# Minibinder variants against the ZBTB5 BTB domain

The target was the BTB domain of human zinc finger and BTB domain-containing protein 5 (ZBTB5).

Target sequence: CDCVIVVGNRHFKAHRSVLAACSTHFRALFSVAEGDQTMNMIQLDSEVVTAEAFAALIDMMYTSTLMLGE

Starting binder sequence: NNSNKKVAKLKKKESIILAIEAFGNTLARFITQQLEKEGKMTKKVKKKIKKIKKLLDKDPKKAAKIIKELIELLPDKSRKKFMIVLNLYKKALN

This is the structural model for those sequences.
């Protein structure tokens, strides 16, 4: 994993490539990091994007991107 | 520790738009794969997928309606999972 998404007090370790494949907004945020390994954390507003909703979303992103459904 | 951590803090509007876009794109990939596998990928479905991408920043409520239409095309297992997530995000759109 090479980034962390923070929602409230929960931290979701992820891969930038997976997130960027599903969202131009994630892709833009990682581009602002200028390719430096120092841009590793994105905090979302937990009132509108709950940790439960994001947990389900990130699982879906990994399933759709990796296609390792067996 | 402080030299290696950069935090992008997104506000409410940015957070929900990002989440809806990621959800819509993820759904589009599942639908495309499922329907191409079955040979049922129609021009109408492709047009809905394009419309979602166009609407996400301008009219996320309308985008969510089209997302719901596409979810209904999925098999029961996937459909239930995507619908649960859509309902969580619909609350934030109001």
């Amino acid at each position: 994993c090479d980034c962390v998404i923070v929602v409230g007090n929960r931290h979701f370790k992820a891969h930038r490539s997976v997130l960027a494949a599903c969202s131009t907004h994630f892709r833009a945020l990682f581009s602002v990091a200028e390719g430096d390994q120092t841009m590793n954390m994105i905090q979302l507003d937990s009132e509108v994007v709950t940790a439960e909703a994001f947990a389900a979303l990130i699982d879906m992103m990994y399933t759709s991107t990796l296609m390792l459904g067996e | 520790n402080n030299s290696n951590k950069k935090v992008a803090k997104l506000k409410k509007k940015e957070s929900i738009i990002l989440a809806i876009e990621a959800f819509g794109n993820t759904l589009a990939r599942f639908i495309t794969q499922q329907l191409e596998k079955e040979g049922k990928m129609t021009k109408k479905v492709k047009k809905k997928i394009k419309k979602i991408k166009k609407l996400l920043d301008k009219d996320p409520k309308k985008a969510a309606k089209i997302i719901k239409e596409l979810i209904e095309l999925l098999p029961d297992k996937s459909r239930k999972k995507f619908m649960i997530v859509l309902n969580l995000y619909k609350k934030a759109l109001n």

All structures and outcomes below were predicted by computation, and none was measured in an experiment.

## 1. I17E+E21D+Q33K+A92L

In the presence of I17E+E21D+Q33K+A92L, predicted binding appeared slightly enhanced. In the binder's first helix, D21 kept glutamate's hydrogen bonds to target S23, T24 and H25, where a helix begins and exposed backbone amides suit a carboxylate. Binder position 17 still only grazed target H25, K33 lost a faint contact with target M67, and L92, in the fourth helix, still rested on target V48. No single mutation could be credited, and all were carried into the working design.

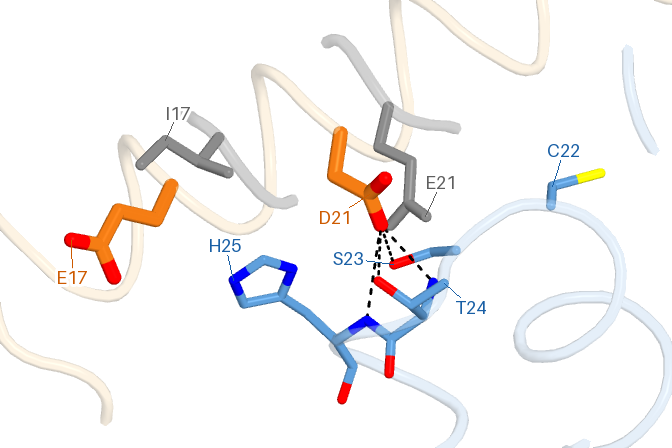
Binder E21D and I17E beside target C22, S23, T24 and H25, with old side chains gray, new ones orange and target residues blue. Only one of the repeated predictions is pictured each time, with dashes for its possible hydrogen bonds; the discussion ignores those that don't recur across predictions.

## 2. T26F+K33I

T26F+K33I amounted to a large downgrade in predicted binding. Binder T26, in the first helix, had sat against target L57 and M60. Phenylalanine also reached target M61, and I33 met target L68, but the salt bridge from binder K81 to target D59 disappeared. The ring may have been too bulky for this spot despite its suitable hydrophobicity.

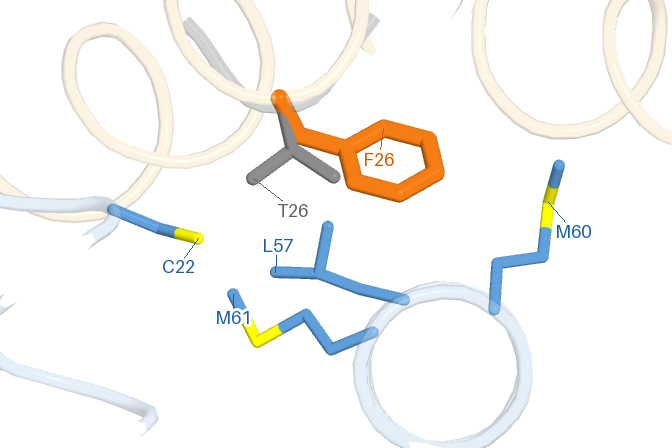
Binder T26F with target C22, L57, M60 and M61.

## 3. T26I

With T26I alone, binding was expected to be poorer. Isoleucine added contacts with target C22 and M61, while binder F30 left M61 and the K81 salt bridge was again lost. A larger residue here may have gained its contacts at the expense of its neighbors.

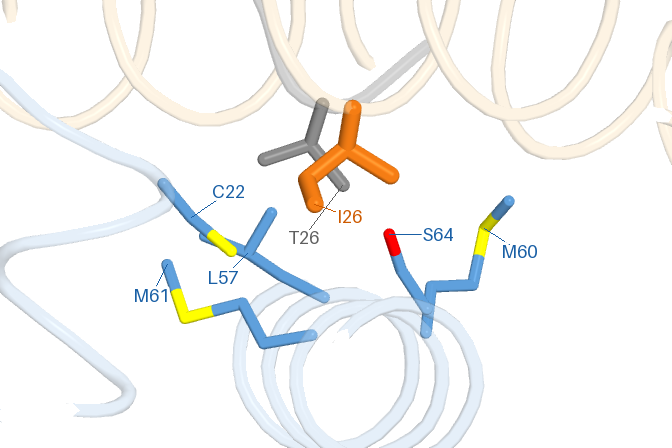
Binder T26I with target C22, L57, M60, M61 and S64.

## 4. L18E+D21Y+A22D+I84V

L18E+D21Y+A22D+I84V, compared with the working design, was predicted to reduce affinity sharply. The binder could no longer be placed reliably, so only the old contacts offered clues. L18E put a charge where leucine had met target H25, F26 and L44, and D21Y removed the hydrogen-bonding carboxylate. A22D added a charge near target L57, while I84V trimmed a side chain touching target A56. Any of these could have contributed.

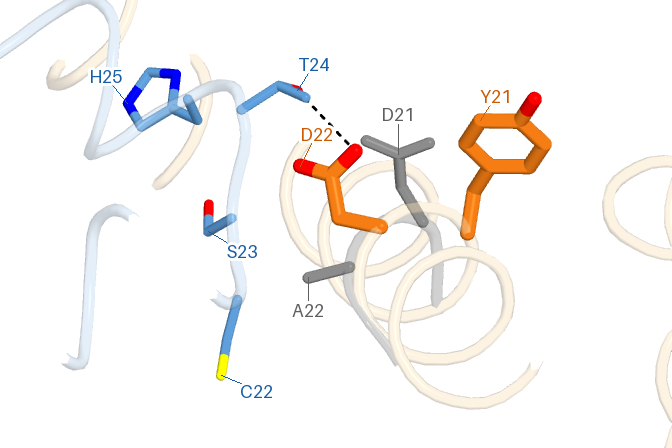
Binder D21Y and A22D near target C22, S23, T24 and H25, with the old binder laid onto the new pose.

## 5. K6G

K6G, the prediction suggested, may have made the binder slightly more potent at binding. This loop residue gave up its contact with target Q37 but kept its backbone hydrogen bond to target M41, which requires no side chain. Farther away, binder K81, I84 and L88 gained packing against target D59, A53 and V49, respectively, though the link to glycine was unclear. G6 joined the working design.

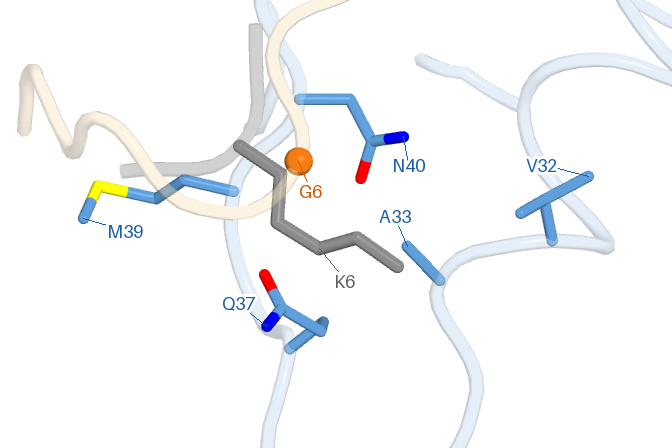
Binder K6G with target V32, A33, Q37, M39 and N40.

## 6. L10S+L18V+K81H+F82Y

Introduced into the working design, L10S+L18V+K81H+F82Y produced a large loss in computed binding and left the pose uncertain. Binder L10 had nestled among target L29, I42 and L44, and binder L18 against H25, F26 and L44, so shrinking both plausibly left this largely hydrophobic patch underfilled. The fourth-helix mutations also altered the partners of target D59 and M60, so the blame could not be divided.

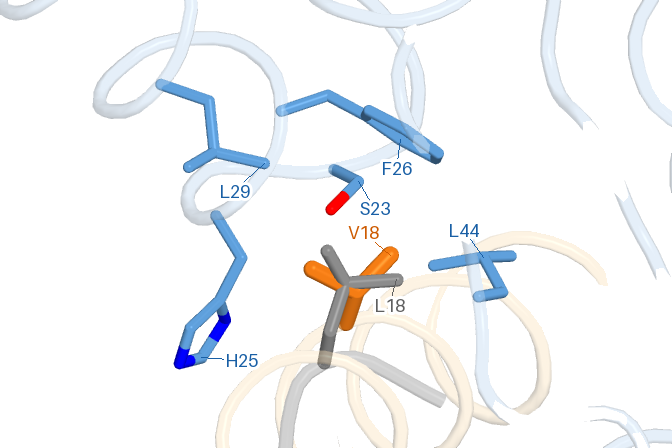
Binder L18V with target S23, H25, F26, L29 and L44.

## 7. G6M+K12Y+A22Y+V85M

With G6M+K12Y+A22Y+V85M present, modelled binding appeared greatly diminished, and no dependable pose emerged. Every mutation added bulk: at the backbone link to target M41, beside target V48, near target C22 and F26, and against target A56, L57 and M60, in that order. Crowding was a reasonable guess, since even a lightly touching residue such as binder A22 may have had little room to grow.

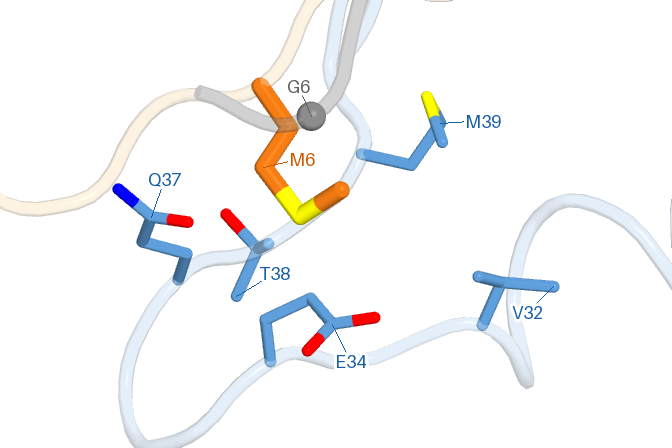
Binder G6M with target V32, E34, Q37, T38 and M39.

## 8. T26V+L88Q

T26V+L88Q could be thought of as neutral for predicted binding. Valine, close to threonine in size, kept target L57 and M60 and added C22 and M61. Binder Q88 retained leucine's packing against target V49 and A53 and hydrogen-bonded to the backbone of target V48 and T50. Some packing was lost elsewhere, and neither mutation was kept.

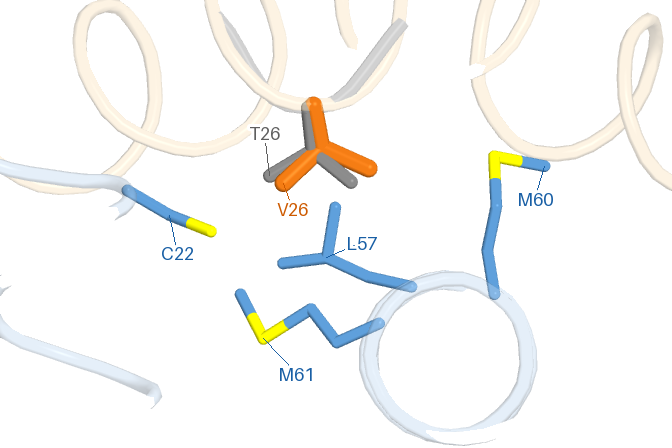
Binder T26V with target C22, L57, M60 and M61.

## 9. N1S+G6K+I16L+L18F

With N1S+G6K+I16L+L18F, binding was expected to be comparable. Binder F18 preserved leucine's contacts and extended to target F54, suggesting room for an aromatic ring. The restored K6 formed a salt bridge with target D36, but L16 only brushed target V48, and position 1 stayed out of steady contact. Gains and losses may have cancelled, and the working design stood.

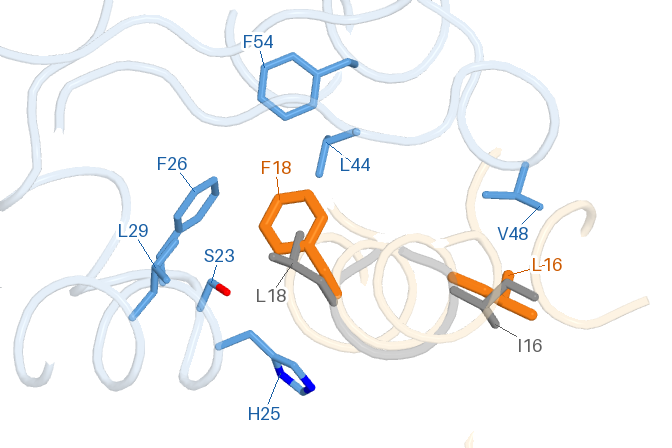
Binder L18F and I16L with target H25, F26, L44, V48 and F54.

## 10. V7W+K9L

V7W+K9L was predicted to preserve the working design's affinity. Both positions lay in the binder strand paired with target M41 and Q43. W7 kept its contact with M41 and spread onto Q43, while L9 lay against Q43 as lysine had. Backbone pairing probably mattered more here than these side chains, and the variant was set aside.

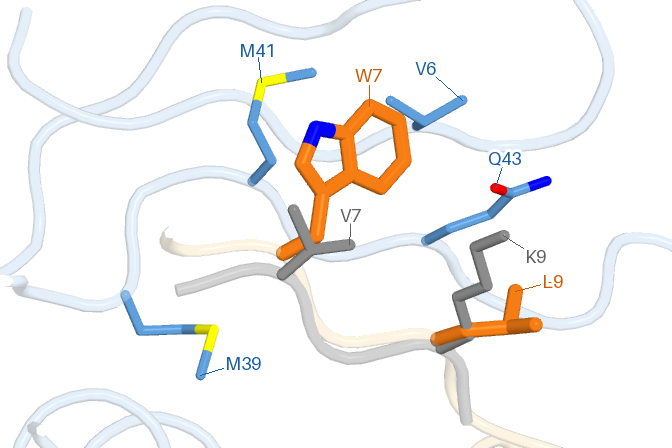
Binder V7W and K9L with target V6, M39, M41 and Q43.

## 11. D21T

D21T, as modelled, may have rendered the binder far less potent at binding. Aspartate had hydrogen-bonded to target S23, T24 and H25, including the backbone of T24 and H25. Threonine held only H25 and lost the backbone bonds. This lone mutation gave the clearest evidence that position 21 mattered, presumably because a neutral hydroxyl could not replace a carboxylate at the start of the target helix.

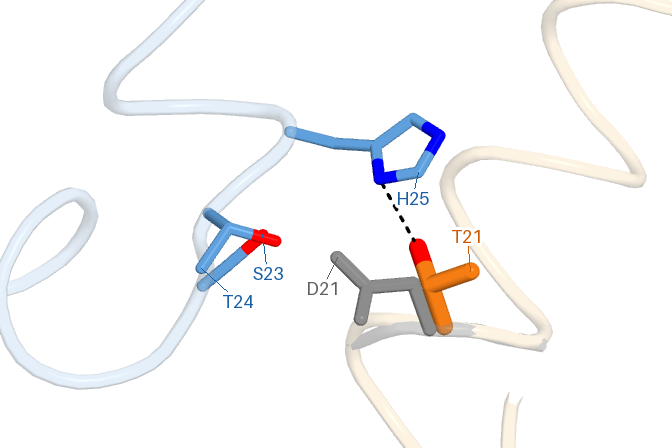
Binder D21T with target S23, T24 and H25.

## 12. E17A+L18F+A19Y+R29Y

Added to the working design, E17A+L18F+A19Y+R29Y produced a large predicted loss in binding. Binder positions 17 and 18 kept their contacts. Y19 pushed in among target L44, V49 and F54, where alanine had only skimmed V49, and binder L10 lost target L29 and I42. Y29 traded arginine's hydrogen bond to the target A21 backbone for contact with target L68. Displacement of L10 and loss of the arginine were both plausible causes.

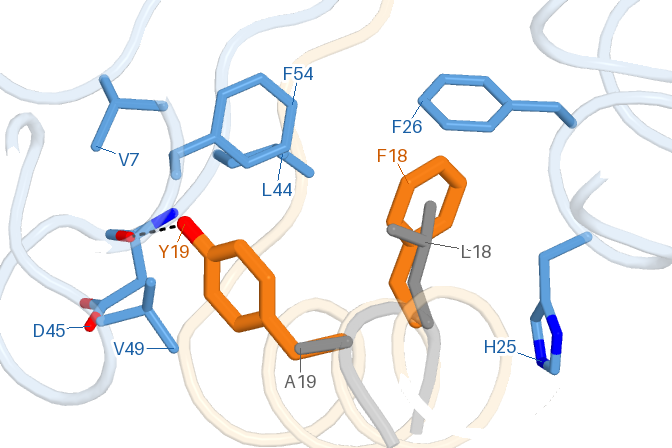
Binder L18F and A19Y with target H25, F26, L44, D45, V49 and F54.

## 13. L10K+T26L

In the presence of L10K+T26L, computed binding appeared much weaker, and the binder's placement was unreliable. L10K brought a charge to the loop position that had faced hydrophobic target L29, I42 and L44. T26L enlarged the residue beside target L57 and M60, where extra bulk had already fared badly. Either might have been enough.

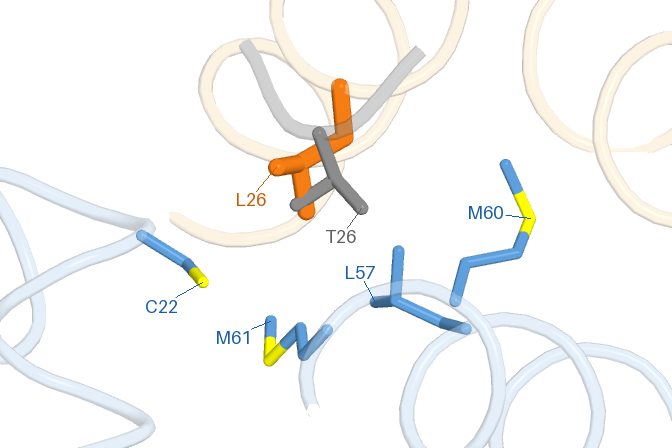
Binder T26L with target C22, L57, M60 and M61.

## 14. A8N+K9T+D21Q+L88N

A8N+K9T+D21Q+L88N counted as a downgrade to predicted binding. Binder N8 and T9 maintained the strand contacts, and Q21 kept the hydrogen bonds to target S23, T24 and H25, though without aspartate's charge or packing. N88 exchanged packing against target V49 for hydrogen bonds to target V48 and T50. The hydrogen bonds may not have made up for the lost charge and nonpolar contact.

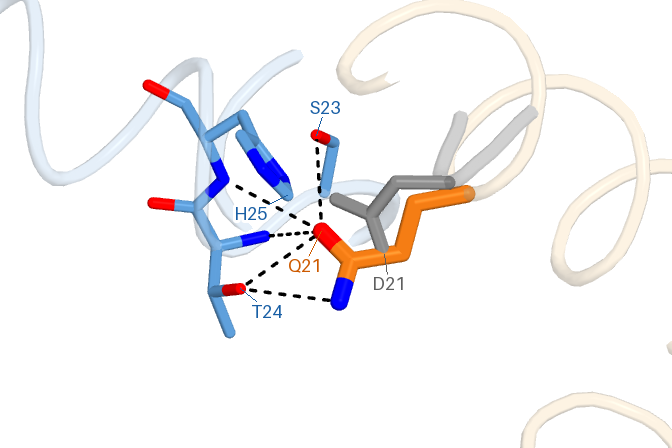
Binder D21Q with target S23, T24 and H25.

## 15. F23I+Q34V

Once F23I+Q34V was made, binding was expected to be better. In the first helix, I23 retained target L57 but gave up phenylalanine's contacts with target V49 and A53, while V34 came just within reach of target M67. Binder R29 moved from the target A21 backbone to lie against target C22 and hydrogen-bond with target T65. The helix may have settled more comfortably, although the contacts did not clearly explain the gain. Both mutations entered the working design.

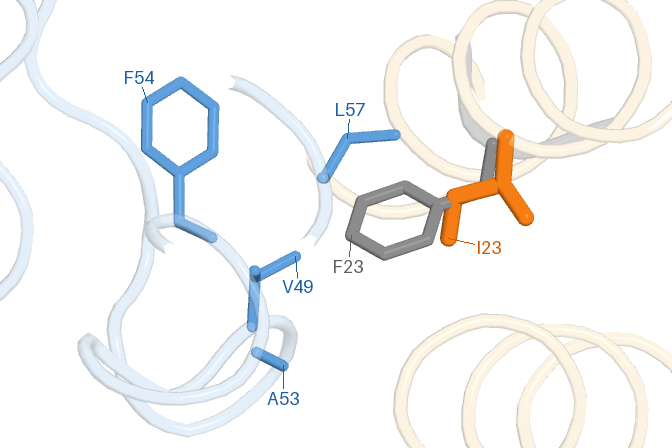
Binder F23I with target V49, A53, F54 and L57.

## 16. K5S+E17A+R29K+V85A

K5S+E17A+R29K+V85A, set against the working design, was predicted to reduce affinity greatly. Binder K29 bonded to the target A21 backbone instead of engaging target C22 and T65. A85 kept target M60 but no longer reached A56 or L57, and binder I84 and L88 also lost packing. Positions 5 and 17 had been peripheral, making R29K and V85A the likelier causes.

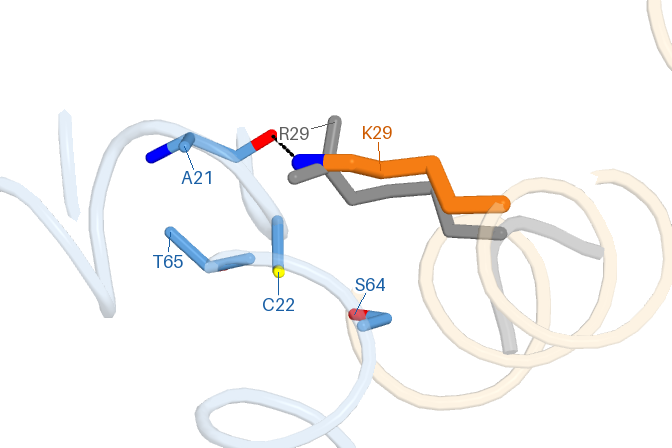
Binder R29K with target A21, C22, S64 and T65.

## 17. S15Y+D21Y

S15Y+D21Y may have left binding far weaker, according to a prediction that yielded no trustworthy pose. Binder S15 had tucked against target D45 and V48, hydrogen-bonding to the D45 backbone, while D21 had held target S23, T24 and H25. Tyrosines were probably too large to reproduce these close polar contacts.

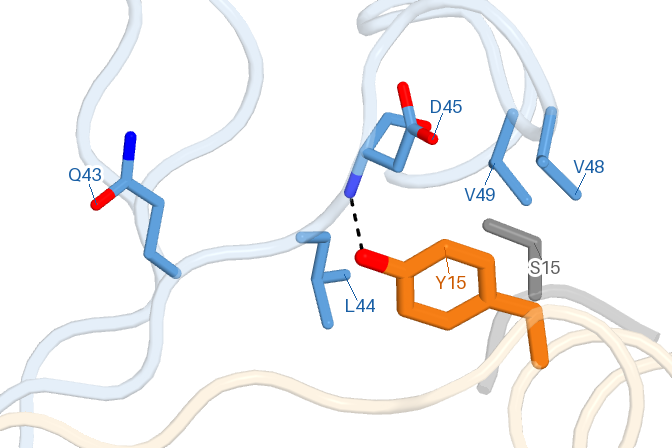
Binder S15Y near target Q43, L44, D45, V48 and V49, with the old binder laid onto the new pose.

## 18. V34R

Introduced into the working design, V34R produced no net change in predicted binding and was not kept. Valine had only grazed target M67, and arginine found no lasting partner. This tolerance suggested that the gain in variant 15 owed more to F23I, although that mutation was never tried alone.

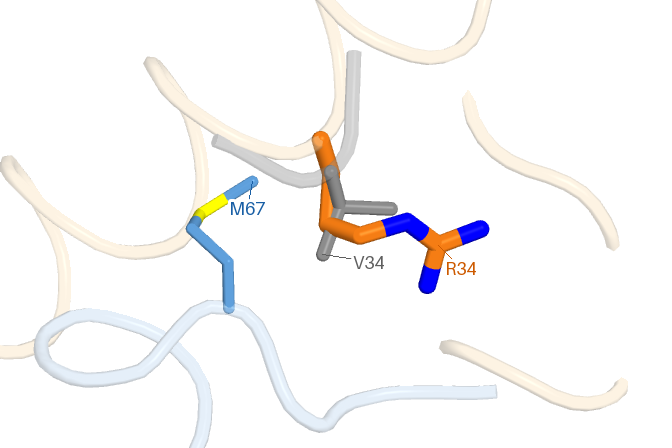
Binder V34R with target M67.

## What the predictions favored

The best design overall was variant 15, whose predicted binding was far better than that of the start. It carried K6G+I17E+E21D+F23I+Q33K+Q34V+A92L, and its interface was modelled with confidence.

Final binder sequence: NNSNKGVAKLKKKESIELAIDAIGNTLARFITKVLEKEGKMTKKVKKKIKKIKKLLDKDPKKAAKIIKELIELLPDKSRKKFMIVLNLYKKLLN

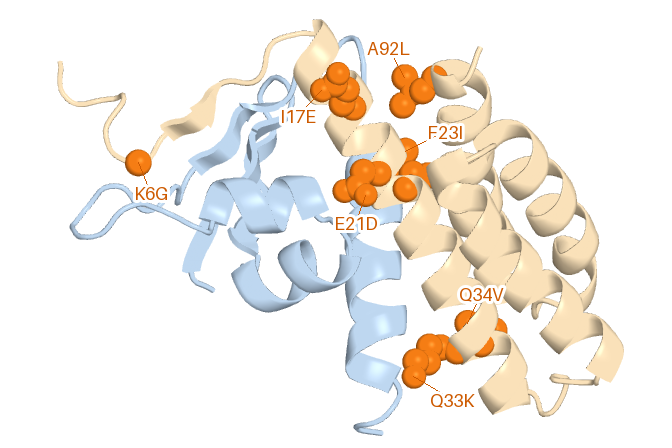
The final complex, with the target pale blue, the binder pale orange and side chains that differ from the start as orange spheres.

The predictions favored a carboxylate at binder position 21, facing target S23, T24 and H25, and hydrophobic side chains at binder positions 10 and 18, covering target F26, L29, I42 and L44. Beside them, a short binder strand paired with target M41 and Q43 and tolerated new side chains at positions 7 and 9.

Around target L57 and M60, the preferred binder residues were compact and branched: isoleucine at 23, threonine or perhaps valine at 26, and valine at 85. Binder S15, R29 and K81 supplied polar links to target D45, T65 and D59, respectively, though none was varied alone.

The predictions argued most directly against threonine at 21 and extra bulk at 26. Variants with several mutations also cautioned against polar or charged residues at 10 and 18, large rings at 15, 19 and 22, and shortening the side chain at 85.